The target is a two-component system response regulator from Pseudomonadota, or possibly one domain of it: MAKRVLVVEDNELNLKLFCDLLRAHDFAVEPVSDGREAIAKAREFVPELIVMDIQMPHVTGFDLIREMKRDPDLRAIPIMAVTAYAGREDEERIRSAGANAYVSKPISLARFMEEVRALVPADAVEADDATPPEDSEAPGKG

The starting binder is an 85-residue miniprotein: MKKKKYRKILKRVFKKHPEYKEVFMKQYDVTEEEFFEEAVKVAMIVPARILEKLIKNPDAFEAVFSFLMNLSFEYQKYLKAKKAQ

Backbone model:
Amino acid sequence: MAKRVLVVEDNELNLKLFCDLLRAHDFAVEPVSDGREAIAKAREFVPELIVMDIQMPHVTGFDLIREMKRDPDLRAIPIMAVTAYAGREDEERIRSAGANAYVSKPISLARFMEEVRALVPADAVEADDATPPEDSEAPGKG
Amino acid sequence: MKKKKYRKILKRVFKKHPEYKEVFMKQYDVTEEEFFEEAVKVAMIVPARILEKLIKNPDAFEAVFSFLMNLSFEYQKYLKAKKAQ
């Protein structure tokens, strides 16, 4: 099953580029262009990673990160912040809000994917030879 | 001469990727002519190494991604500076 990534980015070109990149790397991606919808979309999509642009109109990524990390249903989801700022004070503010990782603009593809893989590692095989998913009691149809 | 070269590169990229051109034009509510007039100026600020990678490998997604992400970043800064005038 593809790992799910929610991308919150108000710039439509950046949003499409992130989504196209992640989909090319076999992630299932849900785009959110309006930050005001991010919490509801996160609850609905149940992502394994959130990519969050800090600078957005109407609502800041800082406020969204704080809200997500206070929410018992969302706080376990790693959040990678994307920001125009590269200063250490800005990085500390982003991490203090609850972000698990930080990537500065302009985005390097290699750096971006490195951080994504660090936060959503390929599943270690839970079964012995990893052929069937027999470690689950629920039969699931998917 | 740089300006003409950058215009040609932008036109080639967006000919190969019309979906990105459409999204860019819609995002900024510009005609194609308006976009190329302003975006060329901003593209000249993009680091030369990123442009060189794009020229070498114009169809490679990594090169296109890097160029367009940098262009988008610089264009937003340009618009922000324009509003603050």
């Amino acid at each position: 099953m593809a790992k799910r990534v929610l991308v919150v980015e108000d710039n439509e070109l950046n949003l499409k580029l992130f989504c196209d990149l992640l989909r090319a790397h076999d992630f299932a991606v849900e785009p959110v262009s309006d930050g005001r919808e991010a919490i509801a979309k996160a609850r609905e999509f149940v992502p394994e990673l959130i990519v969050m642009d800090i600078q957005m109109p109407h609502v800041t990524g800082f406020d969204l990160i704080r809200e997500m990390k206070r929410d018992p249903d969302l706080r376990a989801i790693p959040i990678m912040a994307v920001t125009a700022y590269a200063g250490r004070e800005d990085e500390e503010r982003i991490r203090s809000a609850g972000a698990n990782a930080y990537v500065s603009k302009p985005i390097s593809l290699a750096r971006f994917m490195e951080e994504v893989r660090a936060l959503v590692p390929a599943d270690a095989v839970e079964a012995d030879d990893a052929t069937p998913p027999e470690d689950s009691e629920a039969p699931g149809k998917g | 001469m740089k300006k003409k070269k950058y215009r040609k590169i932008l036109k080639r990229v967006f000919k190969k990727h019309p979906e990105y051109k459409e999204v860019f034009m819609k995002q900024y509510d510009v005609t194609e002519e308006e976009f190329f007039e302003e975006a060329v100026k901003v593209a000249m600020i993009v680091p030369a190494r990123i442009l060189e990678k794009l020229i070498k490998n114009p169809d490679a997604f990594e090169a296109v991604f890097s160029f367009l992400m940098n262009l988008s970043f610089e264009y937003q800064k340009y618009l922000k500076a324009k509003k603050a005038q």

The site combines a helical stretch of the target, from Glu12 to Leu21, with nearby loops bearing Asn11, Ala84 and Lys105 to Ser108, and the adjoining helix at Leu109. The target's Leu13, Leu17, Phe18, Leu21, Ile107 and Leu109 form a hydrophobic surface bordered by polar groups. The binder covers it with helix 2, using residues from Glu19 to Tyr28, and helix 5, using residues from Phe61 to Phe73.

Every structure and binding effect described here is computed, and none has been measured. Each step makes one or two swaps in the parent, meaning the best design up to that point.

## Step 1: E62M

E62M, in the binder's helix 5, is expected to hurt badly. The parent's Glu62 rests against the target's Leu109, so methionine might seem a natural hydrophobic partner. Yet the variant cannot be placed reliably on the target, which leaves no new contacts to interpret. The position may need a polar tip even though it lies beside a leucine.

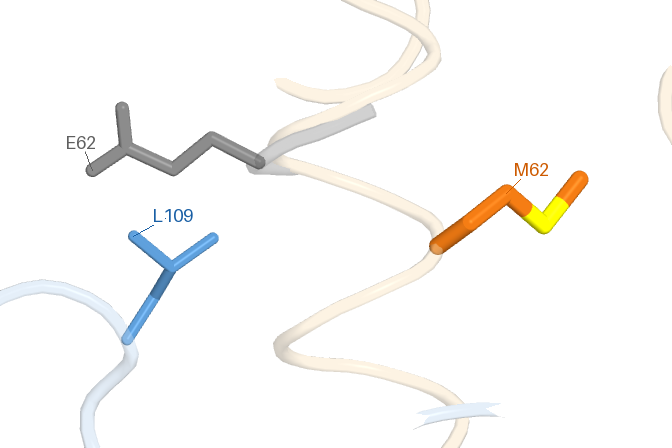
E62M near the target's Leu109, with the variant overlaid on the parent's pose, the old side chain in gray, the new one in orange and target residues in blue. In every panel, a dashed line is a polar contact in that particular model; only those that persist from model to model count as bonds in the text.

## Step 2: F73M

With F73M, also in helix 5, the design ranks far worse. The binder's Phe73 lies against the target's Ala84, Lys105 and Pro106. Methionine keeps the hydrophobic character but trades a rigid ring for a flexible chain. No dependable binding pose emerges, and the old contacts alone do not explain so large a drop.

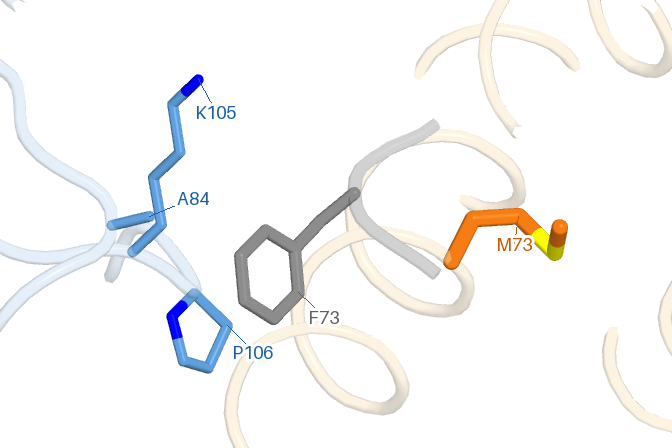
F73M with the target's Ala84, Lys105 and Pro106.

## Step 3: Y20I

The swap Y20I, in helix 2, is predicted to impair binding severely. The binder's Tyr20 spreads over the target's Leu13, Lys16, Leu17 and Asp20 and hydrogen-bonds to that aspartate. Isoleucine, shorter and without a hydroxyl, makes no lasting contact.

The losses spread: the binder's Val23, Phe65 and Met69 part from the target's Glu12, Ile107 and Asn14, respectively. This suggests that the tyrosine helps seat both helices.

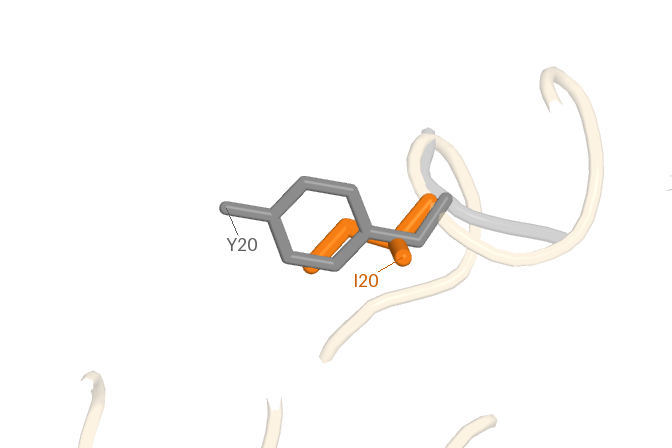
Y20I, with the parent overlaid on the new pose and no target residue near enough to be drawn.

## Step 4: N70T and S72P

Together, N70T and S72P come out far behind in the prediction. In the parent's helix 5, Asn70 touches the target's Pro106 and Ser72 hydrogen-bonds to the target's Asn14. The variant's placement is uncertain. Proline cannot make serine's side-chain bond and tends to break helices, while threonine is a mediocre helix former, so either swap could contribute.

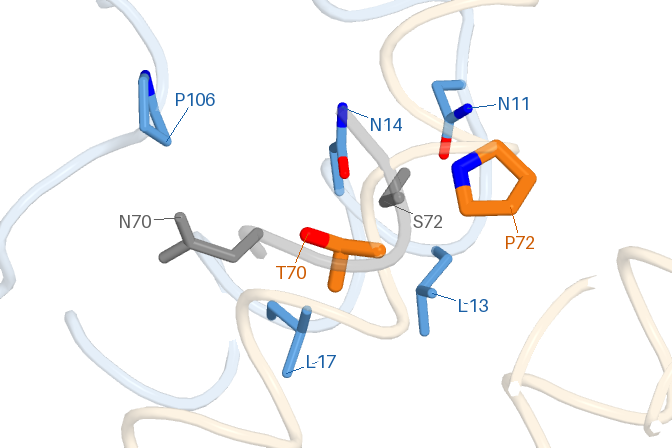
N70T and S72P overlaid on the parent's pose, near the target's Asn11, Leu13, Asn14, Leu17 and Pro106.

## Step 5: S72N

S72N is predicted to improve binding. Where the binder's serine bonded only to the target's Asn14, asparagine hydrogen-bonds to both Asn11 and Asn14 and also leans on Leu13. Its amide reaches farther than a hydroxyl and has separate donor and acceptor groups, which probably suits these neighboring asparagines. The binder's Phe73 loses touch with the target's Ala84, apparently an affordable cost. This variant becomes the parent.

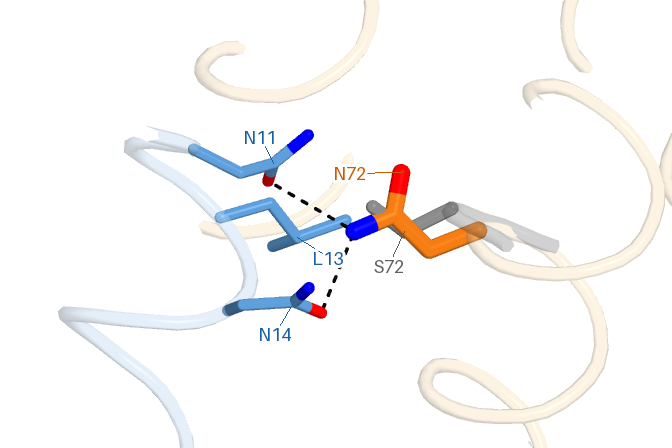
S72N with the target's Asn11, Leu13 and Asn14.

## Step 6: F24P and N72T

For F24P with N72T, the predicted effect is strongly negative, and the complex has no well-defined arrangement. The first swap removes the binder's ring from the target's Leu13 and puts proline into helix 2. The second replaces the amide bonded to the target's Asn11 and Asn14 with a shorter, branched side chain. Both are plausible liabilities, and their effects cannot be separated. The parent keeps Phe24 and Asn72.

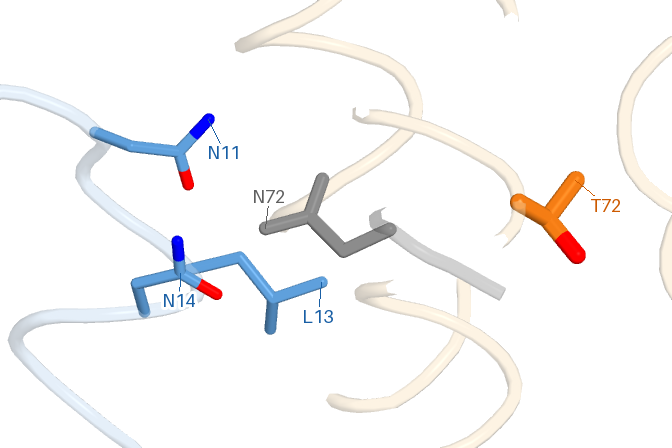
N72T overlaid on the parent's pose, near the target's Asn11, Leu13 and Asn14.

## Step 7: E62L

E62L ranks much worse than the parent. Leucine could in principle take over the glutamate's contact with the target's Leu109, but the prediction finds no trustworthy pose. As with methionine, a nonpolar replacement fares poorly. The binder's position 62 may be partly exposed to water, with the stem of its side chain supplying all the hydrophobic contact needed.

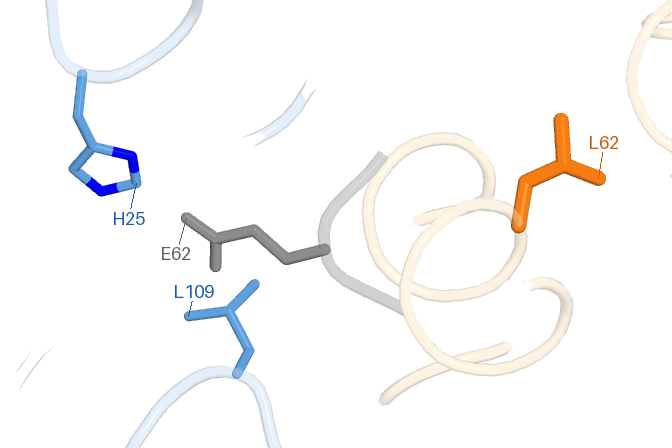
E62L overlaid on the parent's pose, near the target's His25 and Leu109.

## Step 8: N72Y

Introducing N72Y is expected to hurt considerably. The binder's Asn72 fits among the target's Asn11, Leu13 and Asn14, and with tyrosine there the binder is no longer placed with confidence. Tyrosine can form hydrogen bonds, but its hydroxyl sits beyond a bulky ring. It is probably too large for a spot that accommodates serine and favors asparagine.

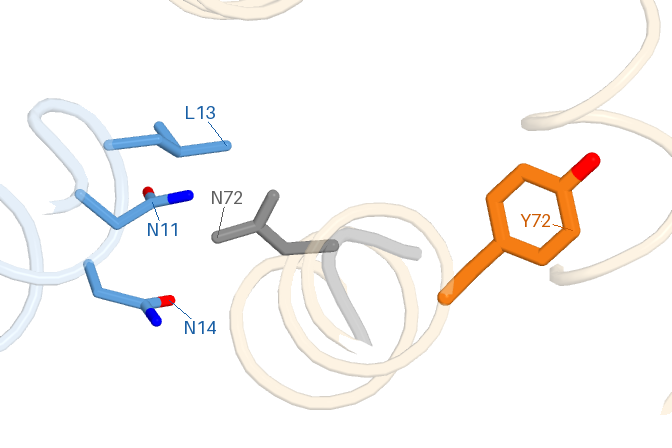
N72Y overlaid on the parent's pose, near the target's Asn11, Leu13 and Asn14.

## Step 9: Q27V and N70S

The pair Q27V and N70S is predicted to impair binding sharply. In the parent, Gln27 of helix 2 hydrogen-bonds to the backbone of the target's Glu12, and Asn70 meets the target's Pro106. Valine cannot make that bond, and serine offers less surface to the proline. The variant yields no reliable pose, and neither swap can be singled out.

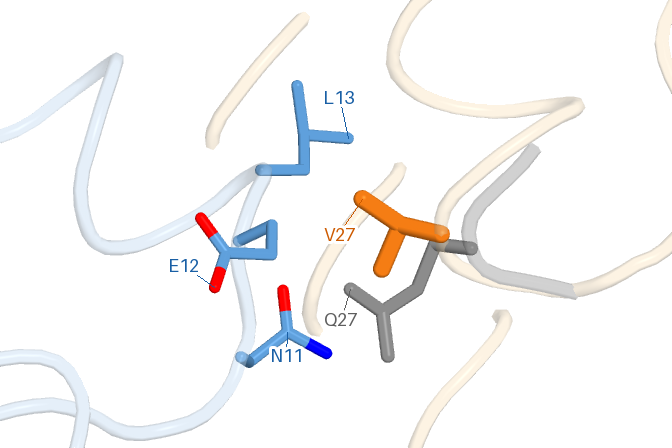
Q27V overlaid on the parent's pose, near the target's Asn11, Glu12 and Leu13.

## Step 10: Q76K

Q76K, farther along helix 5, comes out well behind in the prediction. The binder's Gln76 only grazes the target's Asn11 and Asn14, yet with lysine the pose becomes uncertain. Such light contacts do not explain the result. One possibility is that the added positive charge is unwelcome near the target's Lys105.

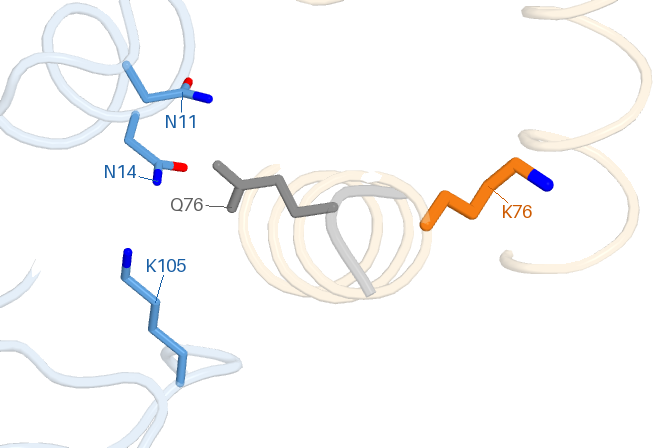
Q76K overlaid on the parent's pose, near the target's Asn11, Asn14 and Lys105.

## Step 11: E19N and F61N

Combining E19N with F61N has a large negative predicted effect. The binder's Glu19 lies along the target's Lys16, whereas the shorter, uncharged Asn19 just brushes it. The binder's Phe61 covers the target's Asp20 and Leu21, whereas Asn61 holds no consistent contact.

Helix 5 also rearranges its contacts. Its Phe65 gains the target's Asp20 but loses Ile107, and its Phe73 regains Ala84 but loses Pro106. Lost hydrophobic cover and lost charge attraction could both contribute.

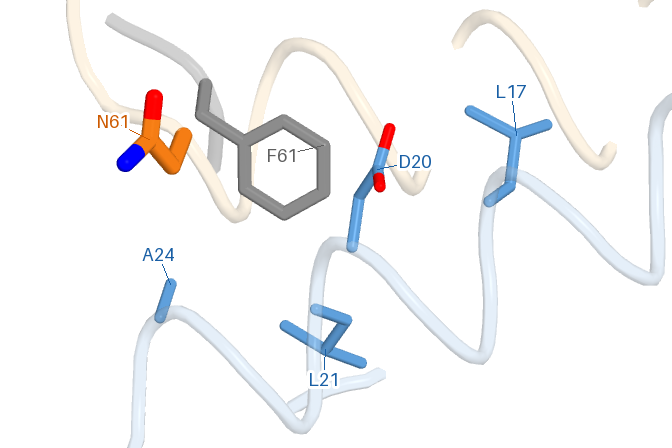
F61N with the target's Leu17, Asp20, Leu21 and Ala24.

## Step 12: S66D and M69S

With S66D and M69S, both in helix 5, the design comes out ahead in the prediction. The binder's Ser66 scarcely reached the target's Leu109, but Asp66 sits against Ser108 and hydrogen-bonds to the Leu109 backbone. The binder's Met69 lay across the target's Asn14, Leu17, Phe18 and Ile107, and Ser69 trades that packing for a hydrogen bond to the Ile107 backbone. The binder's Phe61 also gains contact with the target's Leu109, and Phe65 with Ser108.

Backbone groups in a loop or at the start of a helix are often free to bond, and aspartate and serine are well shaped to meet them. The smaller residue at 69 may also let the helix settle closer. The credit belongs to the pair, and both swaps pass into the new parent.

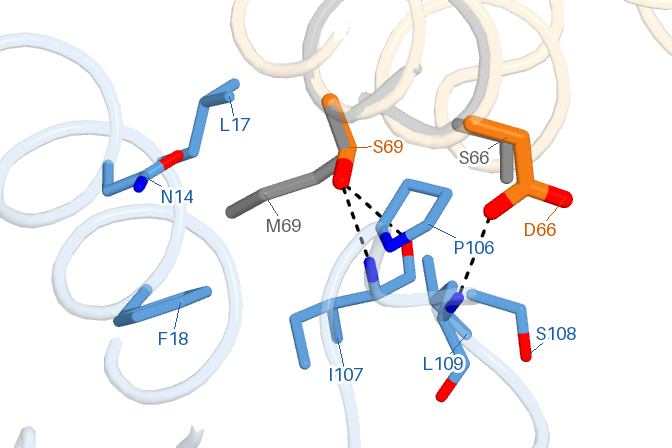
S66D and M69S with the target's Asn14, Leu17, Phe18 and Pro106 through Leu109.

## Step 13: E62Q

E62Q leaves predicted binding essentially unchanged. The binder's Gln62 rests on the target's Leu109 just as glutamate does, so the negative charge appears dispensable. Taken with methionine and leucine, this suggests a preference for a long polar side chain, although those swaps were made in earlier parents. Glu62 stays.

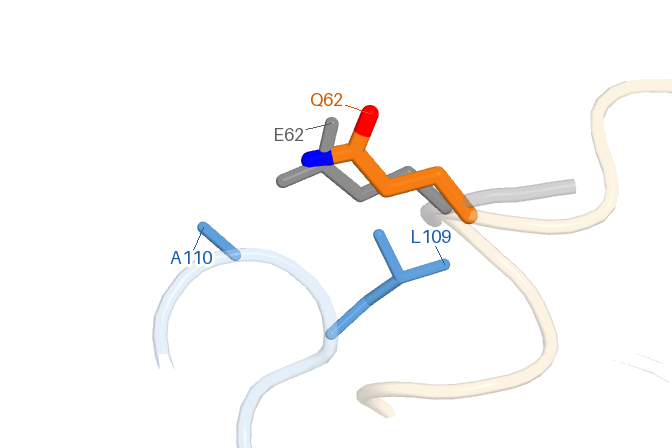
E62Q with the target's Leu109 and Ala110.

## Step 14: Q76E

With Q76E, the design ranks about level with the parent. At this binder position, glutamine and glutamate alike only skim the target's Asn11. Tolerance of an acid fits the idea that lysine's positive charge was the trouble, though the parent has changed since then. Gln76 is retained.

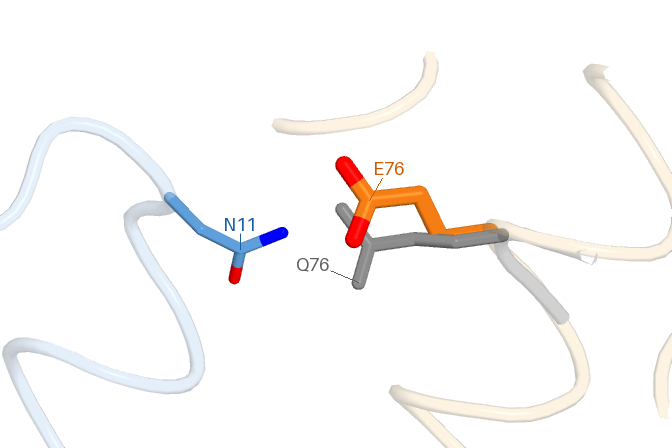
Q76E with the target's Asn11.

## Step 15: V23K

The predicted effect of V23K, in helix 2, is neutral. The binder's Val23 touches the target's Glu12 and Leu13. Lysine keeps the Leu13 contact, reaches Lys16 and forms a salt bridge with Glu12. Exposed salt bridges often gain little over contact with water, and the target's nearby Lys16 may offset the attraction. The swap is not carried forward.

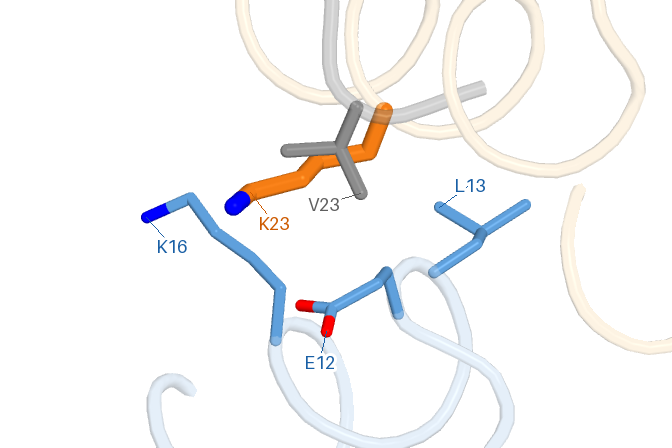
V23K with the target's Glu12, Leu13 and Lys16.

## Step 16: F73E

F73E is expected neither to help nor to hurt appreciably. In this parent, the binder's Phe73 touches the target's Ala84, Lys105 and Pro106, and glutamate keeps Lys105 and Pro106 while losing Ala84. A ring is therefore not essential in this background.

Methionine's poor showing might reflect its lack of either a ring or a charge complementary to the target's Lys105, though no salt bridge appears with glutamate. The current parent may also simply be more forgiving. Phe73 remains.

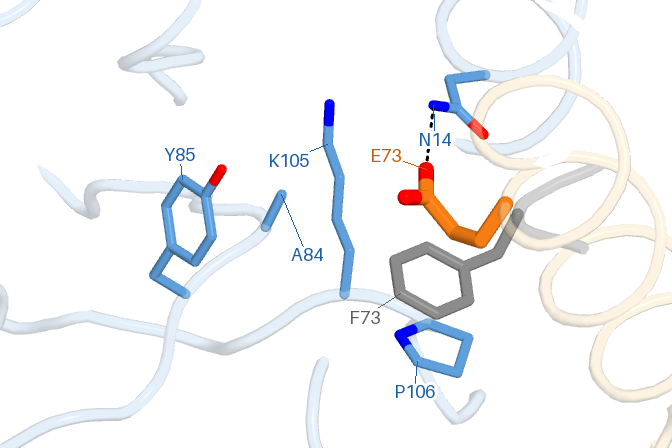
F73E with the target's Asn14, Ala84, Tyr85, Lys105 and Pro106.

## The resulting design

The best design comes from step 12 and carries S66D, M69S and S72N. It ranks far better than the starting binder, and its interface is predicted with confidence.

Its sequence is: MKKKKYRKILKRVFKKHPEYKEVFMKQYDVTEEEFFEEAVKVAMIVPARILEKLIKNPDAFEAVFDFLSNLNFEYQKYLKAKKAQ

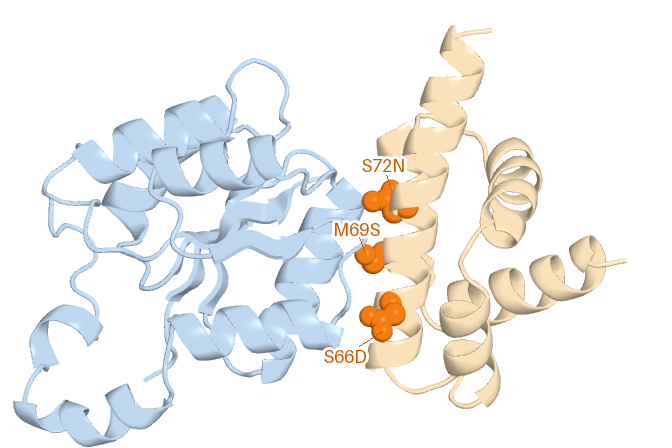
The whole final complex, with the target in pale blue, the binder in pale orange and side chains that differ from the start as orange spheres.

## What this target wants

The predictions favor a hydrophobic center bordered by well-placed hydrogen bonds. The binder's Phe61, Phe65 and Leu68 together cover the target's Leu17, Phe18, Leu21, Ile107 and Leu109, while Phe24 covers Leu13. Binder position 20 favors tyrosine, whose ring spans the target's Leu13, Lys16 and Leu17 and whose hydroxyl can reach Asp20. Of these binder residues, only Tyr20 was changed alone, so the case for the others rests mainly on their modelled contacts.

Around that center, the predictions favor compact polar side chains: Asn72 for the target's Asn11 and Asn14, and Asp66 with Ser69 for the backbone of Leu109 and Ile107. The binder's Gln27 and Tyr28 add bonds to the target's Glu12 backbone and Asn11. The edges allow some choice, with glutamate or glutamine at binder positions 62 and 76, valine or lysine at 23, and phenylalanine or glutamate at 73.

The predictions argue against methionine or leucine at 62, isoleucine at 20, a bulky ring at 72, methionine at 73 and lysine at 76. Proline in either contact helix and swaps at 19, 27, 61 and 70 also call for caution, though these fared poorly only in pairs.